# A minibinder on the helices and N-terminal loop of a MerR-type protein

The surface covered by this 93-residue minibinder had two parts: a group of helices bearing both nonpolar and charged side chains, and a proline-containing loop near the N-terminus. It belonged to an HTH merR-type domain-containing protein from Actinomycetota.

Target sequence: MVSPNDGMPSPARAVYAISVAAELAGIGVQTLRLYEQHGLLTPERSAGGTRRYSGDDLTRLHRITALTGEGVNLNAVARILELEDTVARLRAERDRLRGKSE

Starting binder sequence: SKEGMRMLRGYKAEAKELLKKIYARAPGKHKKAVKEIMKLVEKGTQESMFKAIKKVNPLLFAVDPKDRKVRGLISQLFKAIIKFLGILAQMLQ

The two are predicted to dock like this:
């Protein structure tokens, strides 16, 4: 699974098996699969087809568990995550446009 | 690798700085739990960082949800430790 380009470690690289990801997030494996089924995260697959989670996936999973811990239902979580992703994209585009205006 | 080690030191330093901010702002009833996490992050081994991250989630749920500053810092702490563990796992492959 290591990229042939340089082998350099990256926090975005998928390294965690599902059981480890679930343990780190403080939830059960079945709950993690439920979140995936709801489209809340999309882990990579290894060459053998097993799920591998990145640090970015775990950060998203942590955000999901924080929201559900406050009583937010999963449909609302999905919409909140979509809005947060949109805000991040808009902020990045704003910063790019600010660089153009020099 | 040398680059991997630099990343580990950076994420550990980030986690330590976040813990100082959390400790300064957290209500007194949480300061013992924060100190426990600080000791684990300072040790900086794979095992100690696993133990630290497992204490971070209960802390997030224990802090008043309306204290958004402290909760935001705890979420940033989670990210820093996860990045540390991810880099370490890649270096050990």
């Amino acid at each position: 699974m290591v990229s042939p380009n340089d082998g350099m470690p990256s926090p975005a690289r998928a390294v965690y098996a599902i059981s480890v990801a679930a343990e780190l997030a403080g939830i059960g494996v079945q709950t993690l699969r439920l979140y995936e089924q709801h489209g809340l995260l999309t882990p990579e697959r290894s060459a053998g087809g097993t799920r591998r989670y990145s640090g970015d996936d775990l950060t998203r999973l942590h955000r999901i568990t924080a929201l559900t811990g406050e009583g937010v239902n999963l449909n609302a979580v999905a919409r909140i995550l979509e809005l947060e992703d949109t805000v991040a994209r808009l902020r990045a585009e704003r910063d790019r446009l600010r660089g153009k205006s020099e | 690798s040398k680059e991997g080690m630099r990343m580990l030191r950076g994420y550990k330093a980030e986690a330590k700085e976040l813990l100082k901010k959390i400790y300064a702002r957290a209500p007194g009833k949480h300061k013992k739990a924060v100190k426990e996490i600080m000791k684990l992050v300072e040790k900086g081994t794979q095992e100690s960082m696993f133990k630290a991250i497992k204490k971070v989630n209960p802390l997030l749920f224990a802090v008043d949800p309306k204290d958004r500053k402290v909760r935001g810092l705890i979420s940033q702490l989670f990210k820093a430790i996860i990045k540390f563990l991810g880099i370490l796992a890649q270096m050990l492959q």

Binder helices 3 and 4 lay against the helical part, around target Leu24 and His62. Helix 1 and the far end of helix 4 met the loop, from target Met8 to Tyr16. All structures and effects on binding described here were computed rather than measured. Each step made one edit to the template, meaning the best design so far, and was judged against it.

## Step 1. Phe78Ala

Phe78, in binder helix 4, rested against target His62 and was cut back to alanine. The variant showed greatly reduced predicted binding. It could not be placed reliably on the target, so its contacts were unknown, but removing the ring probably left a gap in the interface. The starting design remained the template.

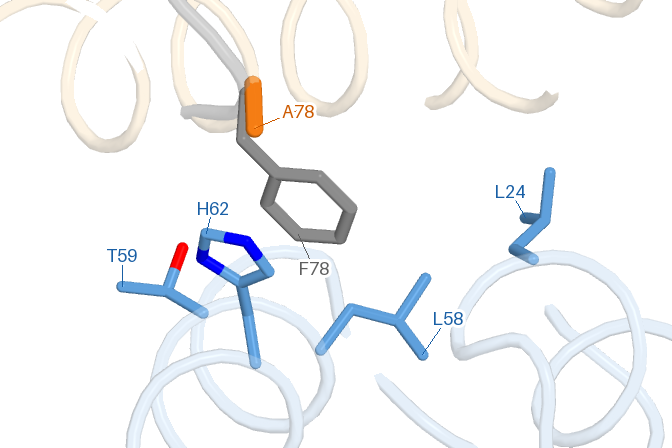
Phe78Ala overlaid on the template's pose, with the old side chain in gray, the new one in orange, and target Leu24, Leu58, Thr59 and His62 in blue. Only one of the repeated predictions is pictured each time, with dashes for its possible hydrogen bonds; a bond that most other predictions lack is treated as absent in the text.

## Step 2. Leu60Pro

Proline was evaluated in place of Leu60, a helix 3 residue that also touched target His62. This binder was predicted to bind far more weakly than the template and was set aside. No dependable pose emerged. Proline lacks the backbone NH that a helix uses for hydrogen bonding, so it may have distorted helix 3.

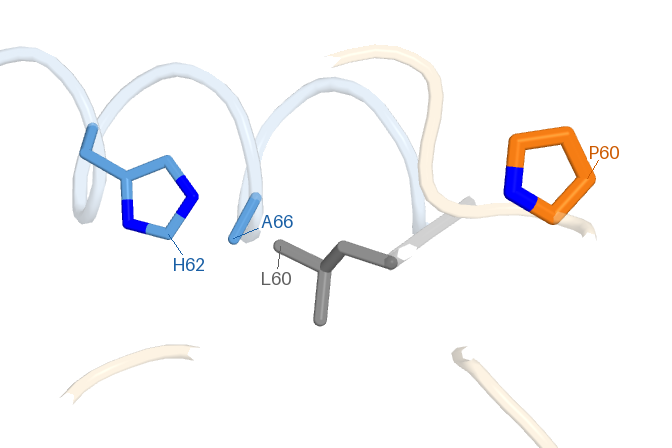
Leu60Pro overlaid on the template's pose, near target His62 and Ala66.

## Step 3. Phe78Gln

The binder's Phe78 ring, packed against target His62, was exchanged for glutamine. With this edit, the design became a much weaker binder in the prediction, with no trustworthy pose, and was dropped. Glutamine reaches farther than alanine, but a flexible polar side chain apparently could not replace a broad nonpolar face.

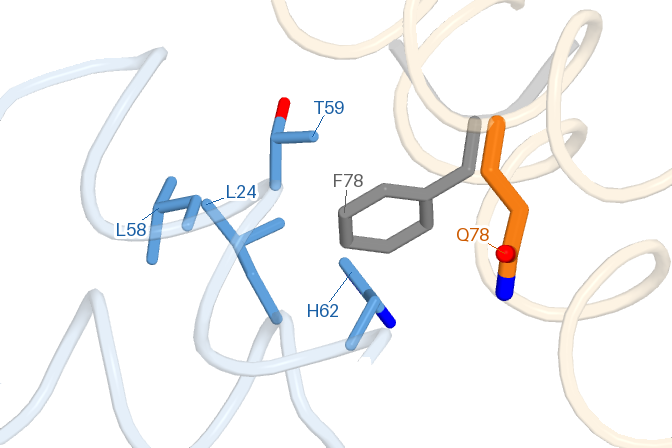
Phe78Gln with target Leu24, Leu58, Thr59 and His62.

## Step 4. Phe78Leu

Leucine took the place of binder Phe78 opposite target His62. The edit was predicted to be highly detrimental to binding and was not kept. The variant's position on the target was uncertain. Since leucine is also nonpolar, the result suggested that the site needed the size or flat shape of the aromatic ring.

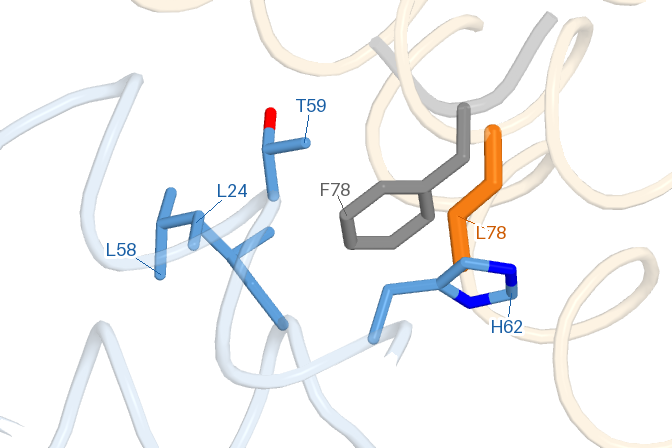
Phe78Leu beside target Leu24, Leu58, Thr59 and His62.

## Step 5. Asn57Val

Asn57 in helix 3, which hydrogen-bonded to target His62 and to the backbone of target Leu24 and Ala25, was changed to valine. The variant lost a great deal of predicted affinity, so asparagine stayed. No reliable complex was obtained. Valine's side chain cannot form hydrogen bonds, and its branching near the backbone suits helices poorly; either could have contributed.

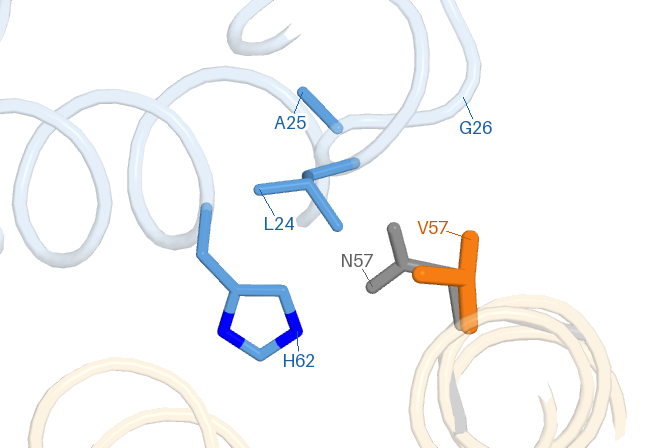
Asn57Val overlaid on the template's pose, with target Leu24, Ala25, Gly26 and His62.

## Step 6. Met5Glu

Met5 in helix 1 had no consistent contact with the target and was replaced by glutamate. The modelled interaction kept about the strength of the template, which was retained. Glutamate made no lasting contact either, probably explaining why a new charge mattered so little.

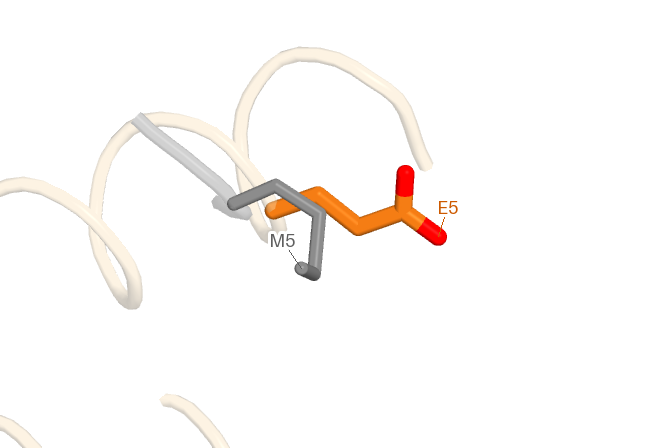
Met5Glu, with no target residue near enough to be drawn.

## Step 7. Ile82His

Histidine replaced Ile82 in helix 4, which lay against target Gly55 and Leu58 and hydrogen-bonded through its backbone to target Tyr16. The variant showed sharply reduced computed binding and was discarded. Without a credible pose the cause could only be inferred: a polar ring may have fitted badly into a close, nonpolar space.

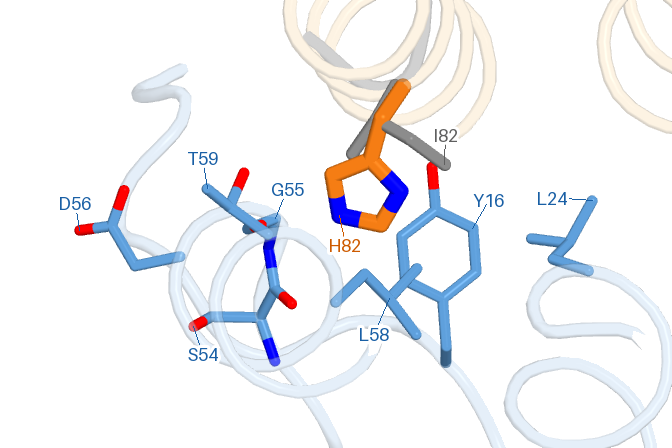
Ile82His overlaid on the template's pose, among target residues including Tyr16, Leu24, Gly55 and Leu58.

## Step 8. Phe78Ser

Serine was evaluated in place of binder Phe78, the aromatic neighbor of target His62. This binder was expected to bind far more weakly than the template, and phenylalanine stayed. Again no clear binding arrangement emerged. Small, polar and aliphatic replacements had all fared badly, pointing to a need for the ring itself.

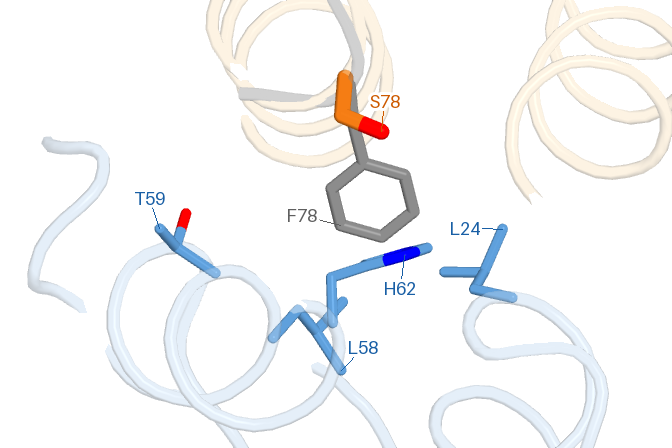
Phe78Ser near target Leu24, Leu58, Thr59 and His62.

## Step 9. Lys83Asn

Lys83 in helix 4, which leaned on target Pro11, was changed to asparagine. Once the edit was introduced, the design became a tighter predicted binder, and it took over as the template.

Asn83 still touched target Pro11. Binder Phe61 gained contact with target Ala66, while binder Asn57 lost its bond to the target Ala25 backbone and binder Ile87 parted from target Pro11. A short, neutral side chain may have sat more comfortably beside the proline, although these mixed changes offered no clear explanation.

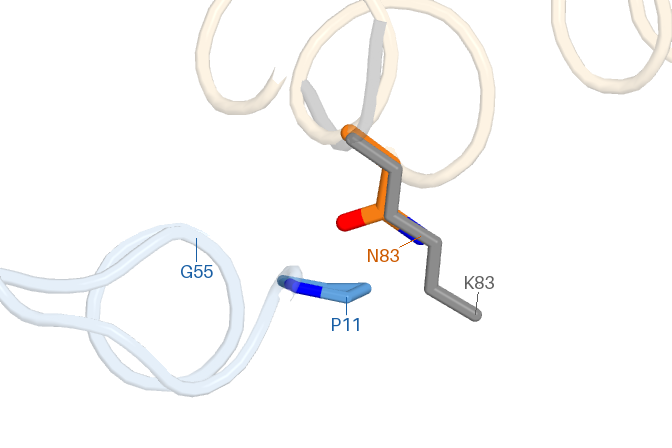
Lys83Asn with target Pro11 and Gly55.

## Step 10. Lys79Ile

Isoleucine replaced Lys79, a helix 4 residue lying against target Thr59. The edit was predicted to be roughly neutral for binding and was not carried forward. Ile79 kept the contact, suggesting that either side chain supplied enough hydrocarbon surface. Target His62 traded its contacts with binder Asn57 and Leu60 for packing and a hydrogen bond with binder Ser75, and binder Phe61 left target Ala66.

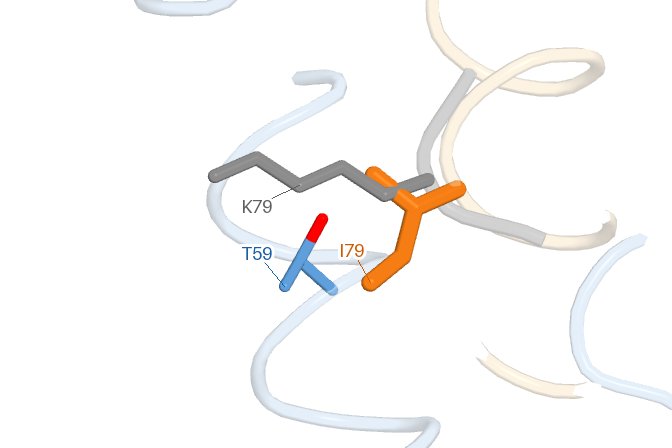
Lys79Ile beside target Thr59.

## Step 11. Gly4Trp

Gly4 in helix 1, which only grazed target Pro9, was enlarged to tryptophan. The variant roughly kept its predicted affinity, and the template stood. The new ring settled against Pro9, while binder Ile87 lost contact with target Ser10. Aromatic rings often pair well with proline, but any benefit here may have been small or offset.

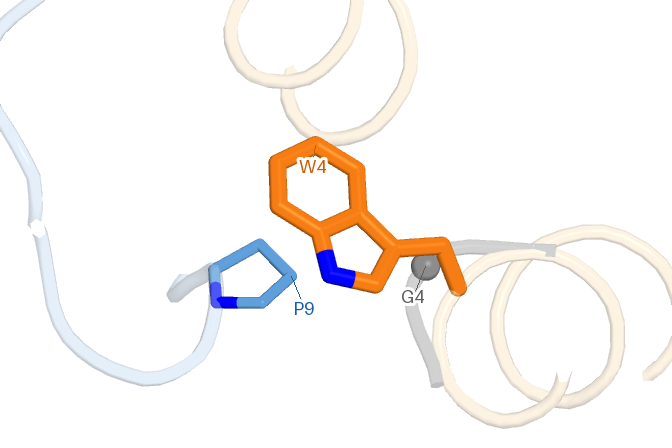
Gly4Trp beside target Pro9.

## Step 12. Ile87Leu

Ile87 in helix 4, in contact with target Pro9 and Ser10, was swapped for its isomer leucine. The computed interaction lost strength against the template, so isoleucine was retained.

Leu87 reached only Pro9. Binder Met7 and Gln90 lost their contacts with target Pro9 and Val15, respectively, although binder Tyr11 gained one with target Pro11. Moving the branch point of the side chain seemed to disturb the fit along the target loop.

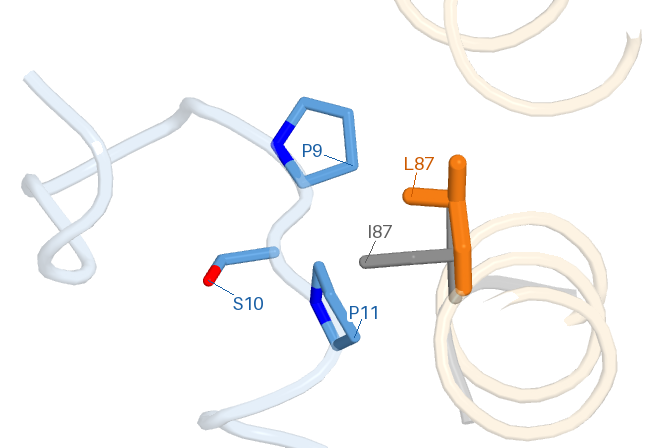
Ile87Leu with target Pro9, Ser10 and Pro11.

## Step 13. Glu3Tyr

Glu3 in helix 1 lay alongside target Met8 and was changed to tyrosine. The variant showed essentially unchanged predicted binding and was not adopted. Tyr3 touched the same methionine, and binder Ile53 picked up a contact with target Leu24. Position 3 appeared largely indifferent to whether its side chain was acidic or aromatic.

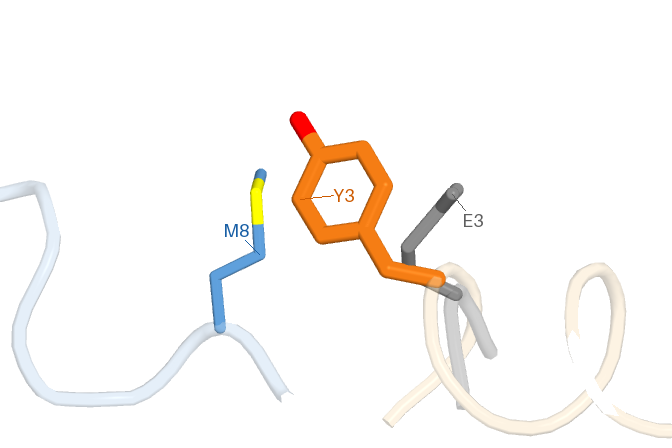
Glu3Tyr beside target Met8.

## Step 14. Gly86Thr

Threonine was evaluated in place of Gly86 in helix 4, whose backbone hydrogen-bonded to target Tyr16. This binder was predicted to bind far more strongly and became the template, carrying Lys83Asn with it.

Thr86 preserved the backbone bond, added another hydrogen bond to Tyr16, and nestled against target Pro11, Tyr16 and Gly55. With its methyl and hydroxyl groups, threonine probably filled a space that glycine had left empty while also supplying a polar partner. Elsewhere, binder Met7 reached target Met8, and target His62 gained a hydrogen bond with binder Ser75 as its packing with binder Leu60 loosened.

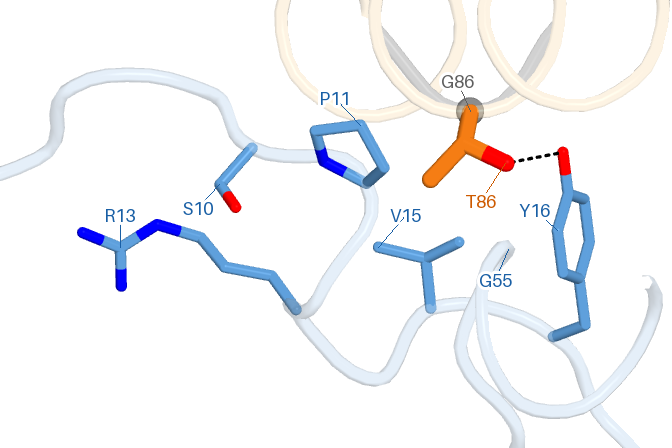
Gly86Thr among target Ser10, Pro11, Arg13, Val15, Tyr16 and Gly55.

## Step 15. Arg71Ser

Arg71 in helix 4, which formed a salt bridge with target Glu70, was shortened to serine. With this edit, the design became a weaker binder in the prediction, and arginine stayed.

Ser71 had no persistent target contact, and the bond from binder Ser75 to target His62 disappeared. These polar losses plausibly outweighed new packing by binder Pro65 on target Glu70 and by binder Phe78 on target Ala25 and Thr59.

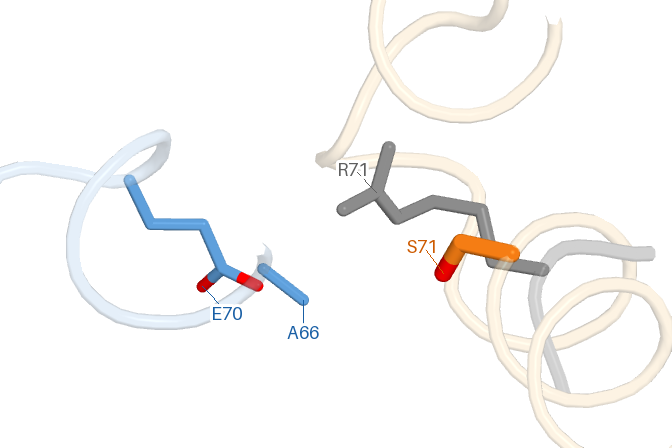
Arg71Ser with target Ala66 and Glu70.

## Step 16. Leu60Phe

Leu60 in helix 3, by now only brushing target His62 and Ala66, was replaced by phenylalanine. The edit was predicted to be beneficial for binding and joined Lys83Asn and Gly86Thr in the template.

Phe60 packed against both target residues. The larger ring likely spanned a gap while, unlike proline, preserving the helix. Binder Pro65 met target Glu70, and the salt bridge from binder Arg71 was lost, so that bridge alone might not have explained the earlier preference for arginine.

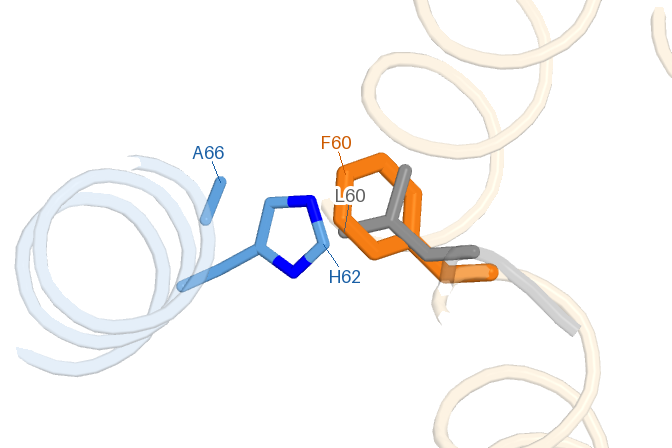
Leu60Phe with target His62 and Ala66.

## Step 17. Gln90Tyr

Tyrosine replaced Gln90 in helix 4, which touched target Pro9, Arg13 and Val15 and hydrogen-bonded to the target Ser10 backbone. The variant kept about the same computed affinity, leaving the template unchanged.

Tyr90 retained the packing and extended it to target Gly7 and Met8, but lacked the hydrogen bond. Binder Ala89 gained contact with target Val15, while binder Ile87 lost contact with target Pro11. The gains and losses apparently balanced.

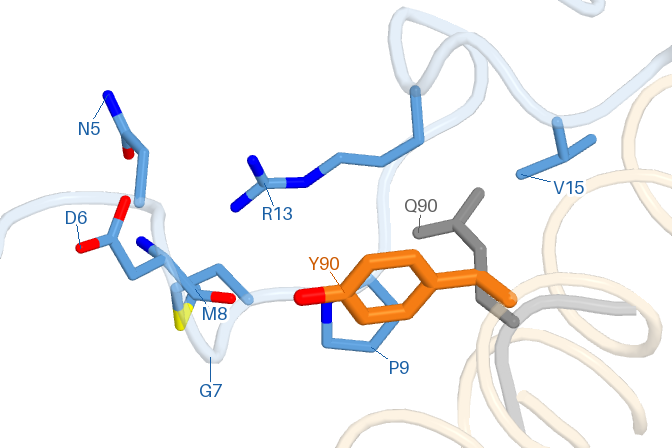
Gln90Tyr among target residues including Gly7, Met8, Pro9, Arg13 and Val15.

## Step 18. Phe61Lys

Phe61 in helix 3, resting on target Thr65 and Ala66, was changed to lysine. The predicted interaction held roughly the template's strength, and the edit was not kept.

Lys61 instead hydrogen-bonded to the backbone of target Gly26. Binder Arg71 regained its bridge to target Glu70, binder Ser75 and Phe78 gained packing on target His62 and Ala25, respectively, and binder Met7 left target Pro9. The new interactions may have compensated for the missing ring.

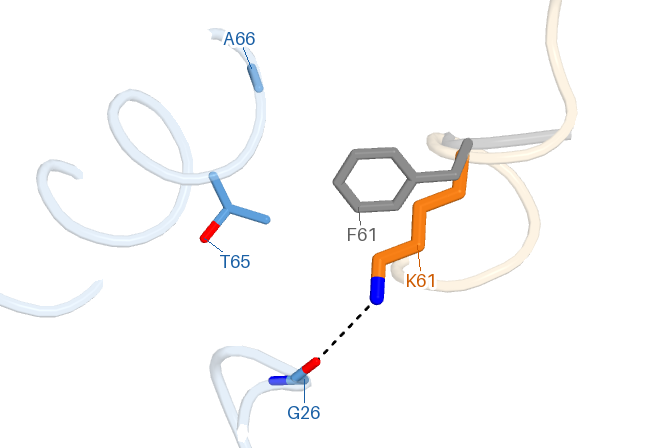
Phe61Lys with target Gly26, Thr65 and Ala66.

## The best design of the series

The highest-ranked design combined Leu60Phe, Lys83Asn and Gly86Thr. It was predicted to bind far better than the starting design, and its interface was modelled with confidence.

Final binder sequence: SKEGMRMLRGYKAEAKELLKKIYARAPGKHKKAVKEIMKLVEKGTQESMFKAIKKVNPLFFAVDPKDRKVRGLISQLFKAIINFLTILAQMLQ

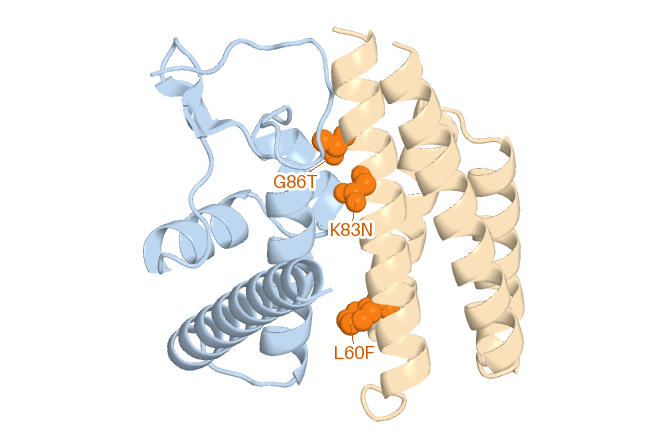
The whole final complex, with the target in pale blue, the binder in pale orange, and the side chains from Leu60Phe, Lys83Asn and Gly86Thr as orange spheres.

## What this target wanted from a binder

On the helical surface, the predictions favored two binder rings around target His62: Phe78, which also met target Leu58, and Phe60, which also met target Ala66. Beside these they favored nonpolar Ile82 against target Leu24, Gly55 and Leu58, and the Asn57 amide bonded to the target Leu24 backbone. Arginine was preferred to serine at binder position 71, although its salt bridge came and went.

Along the target loop, the predictions favored closely fitting, modest side chains: above all binder Thr86, packing and hydrogen-bonding with target Tyr16, then Asn83 beside target Pro11 and Ile87 across target Pro9 to Pro11. Binder positions 3, 4, 5, 61, 79 and 90 each tolerated the one alternative tried, and added aromatic bulk at 3, 4 or 90 brought no clear predicted gain.

The predictions argued against giving up the binder's ring at 78, and against proline at 60, valine at 57, histidine at 82 and even the conservative leucine at 87.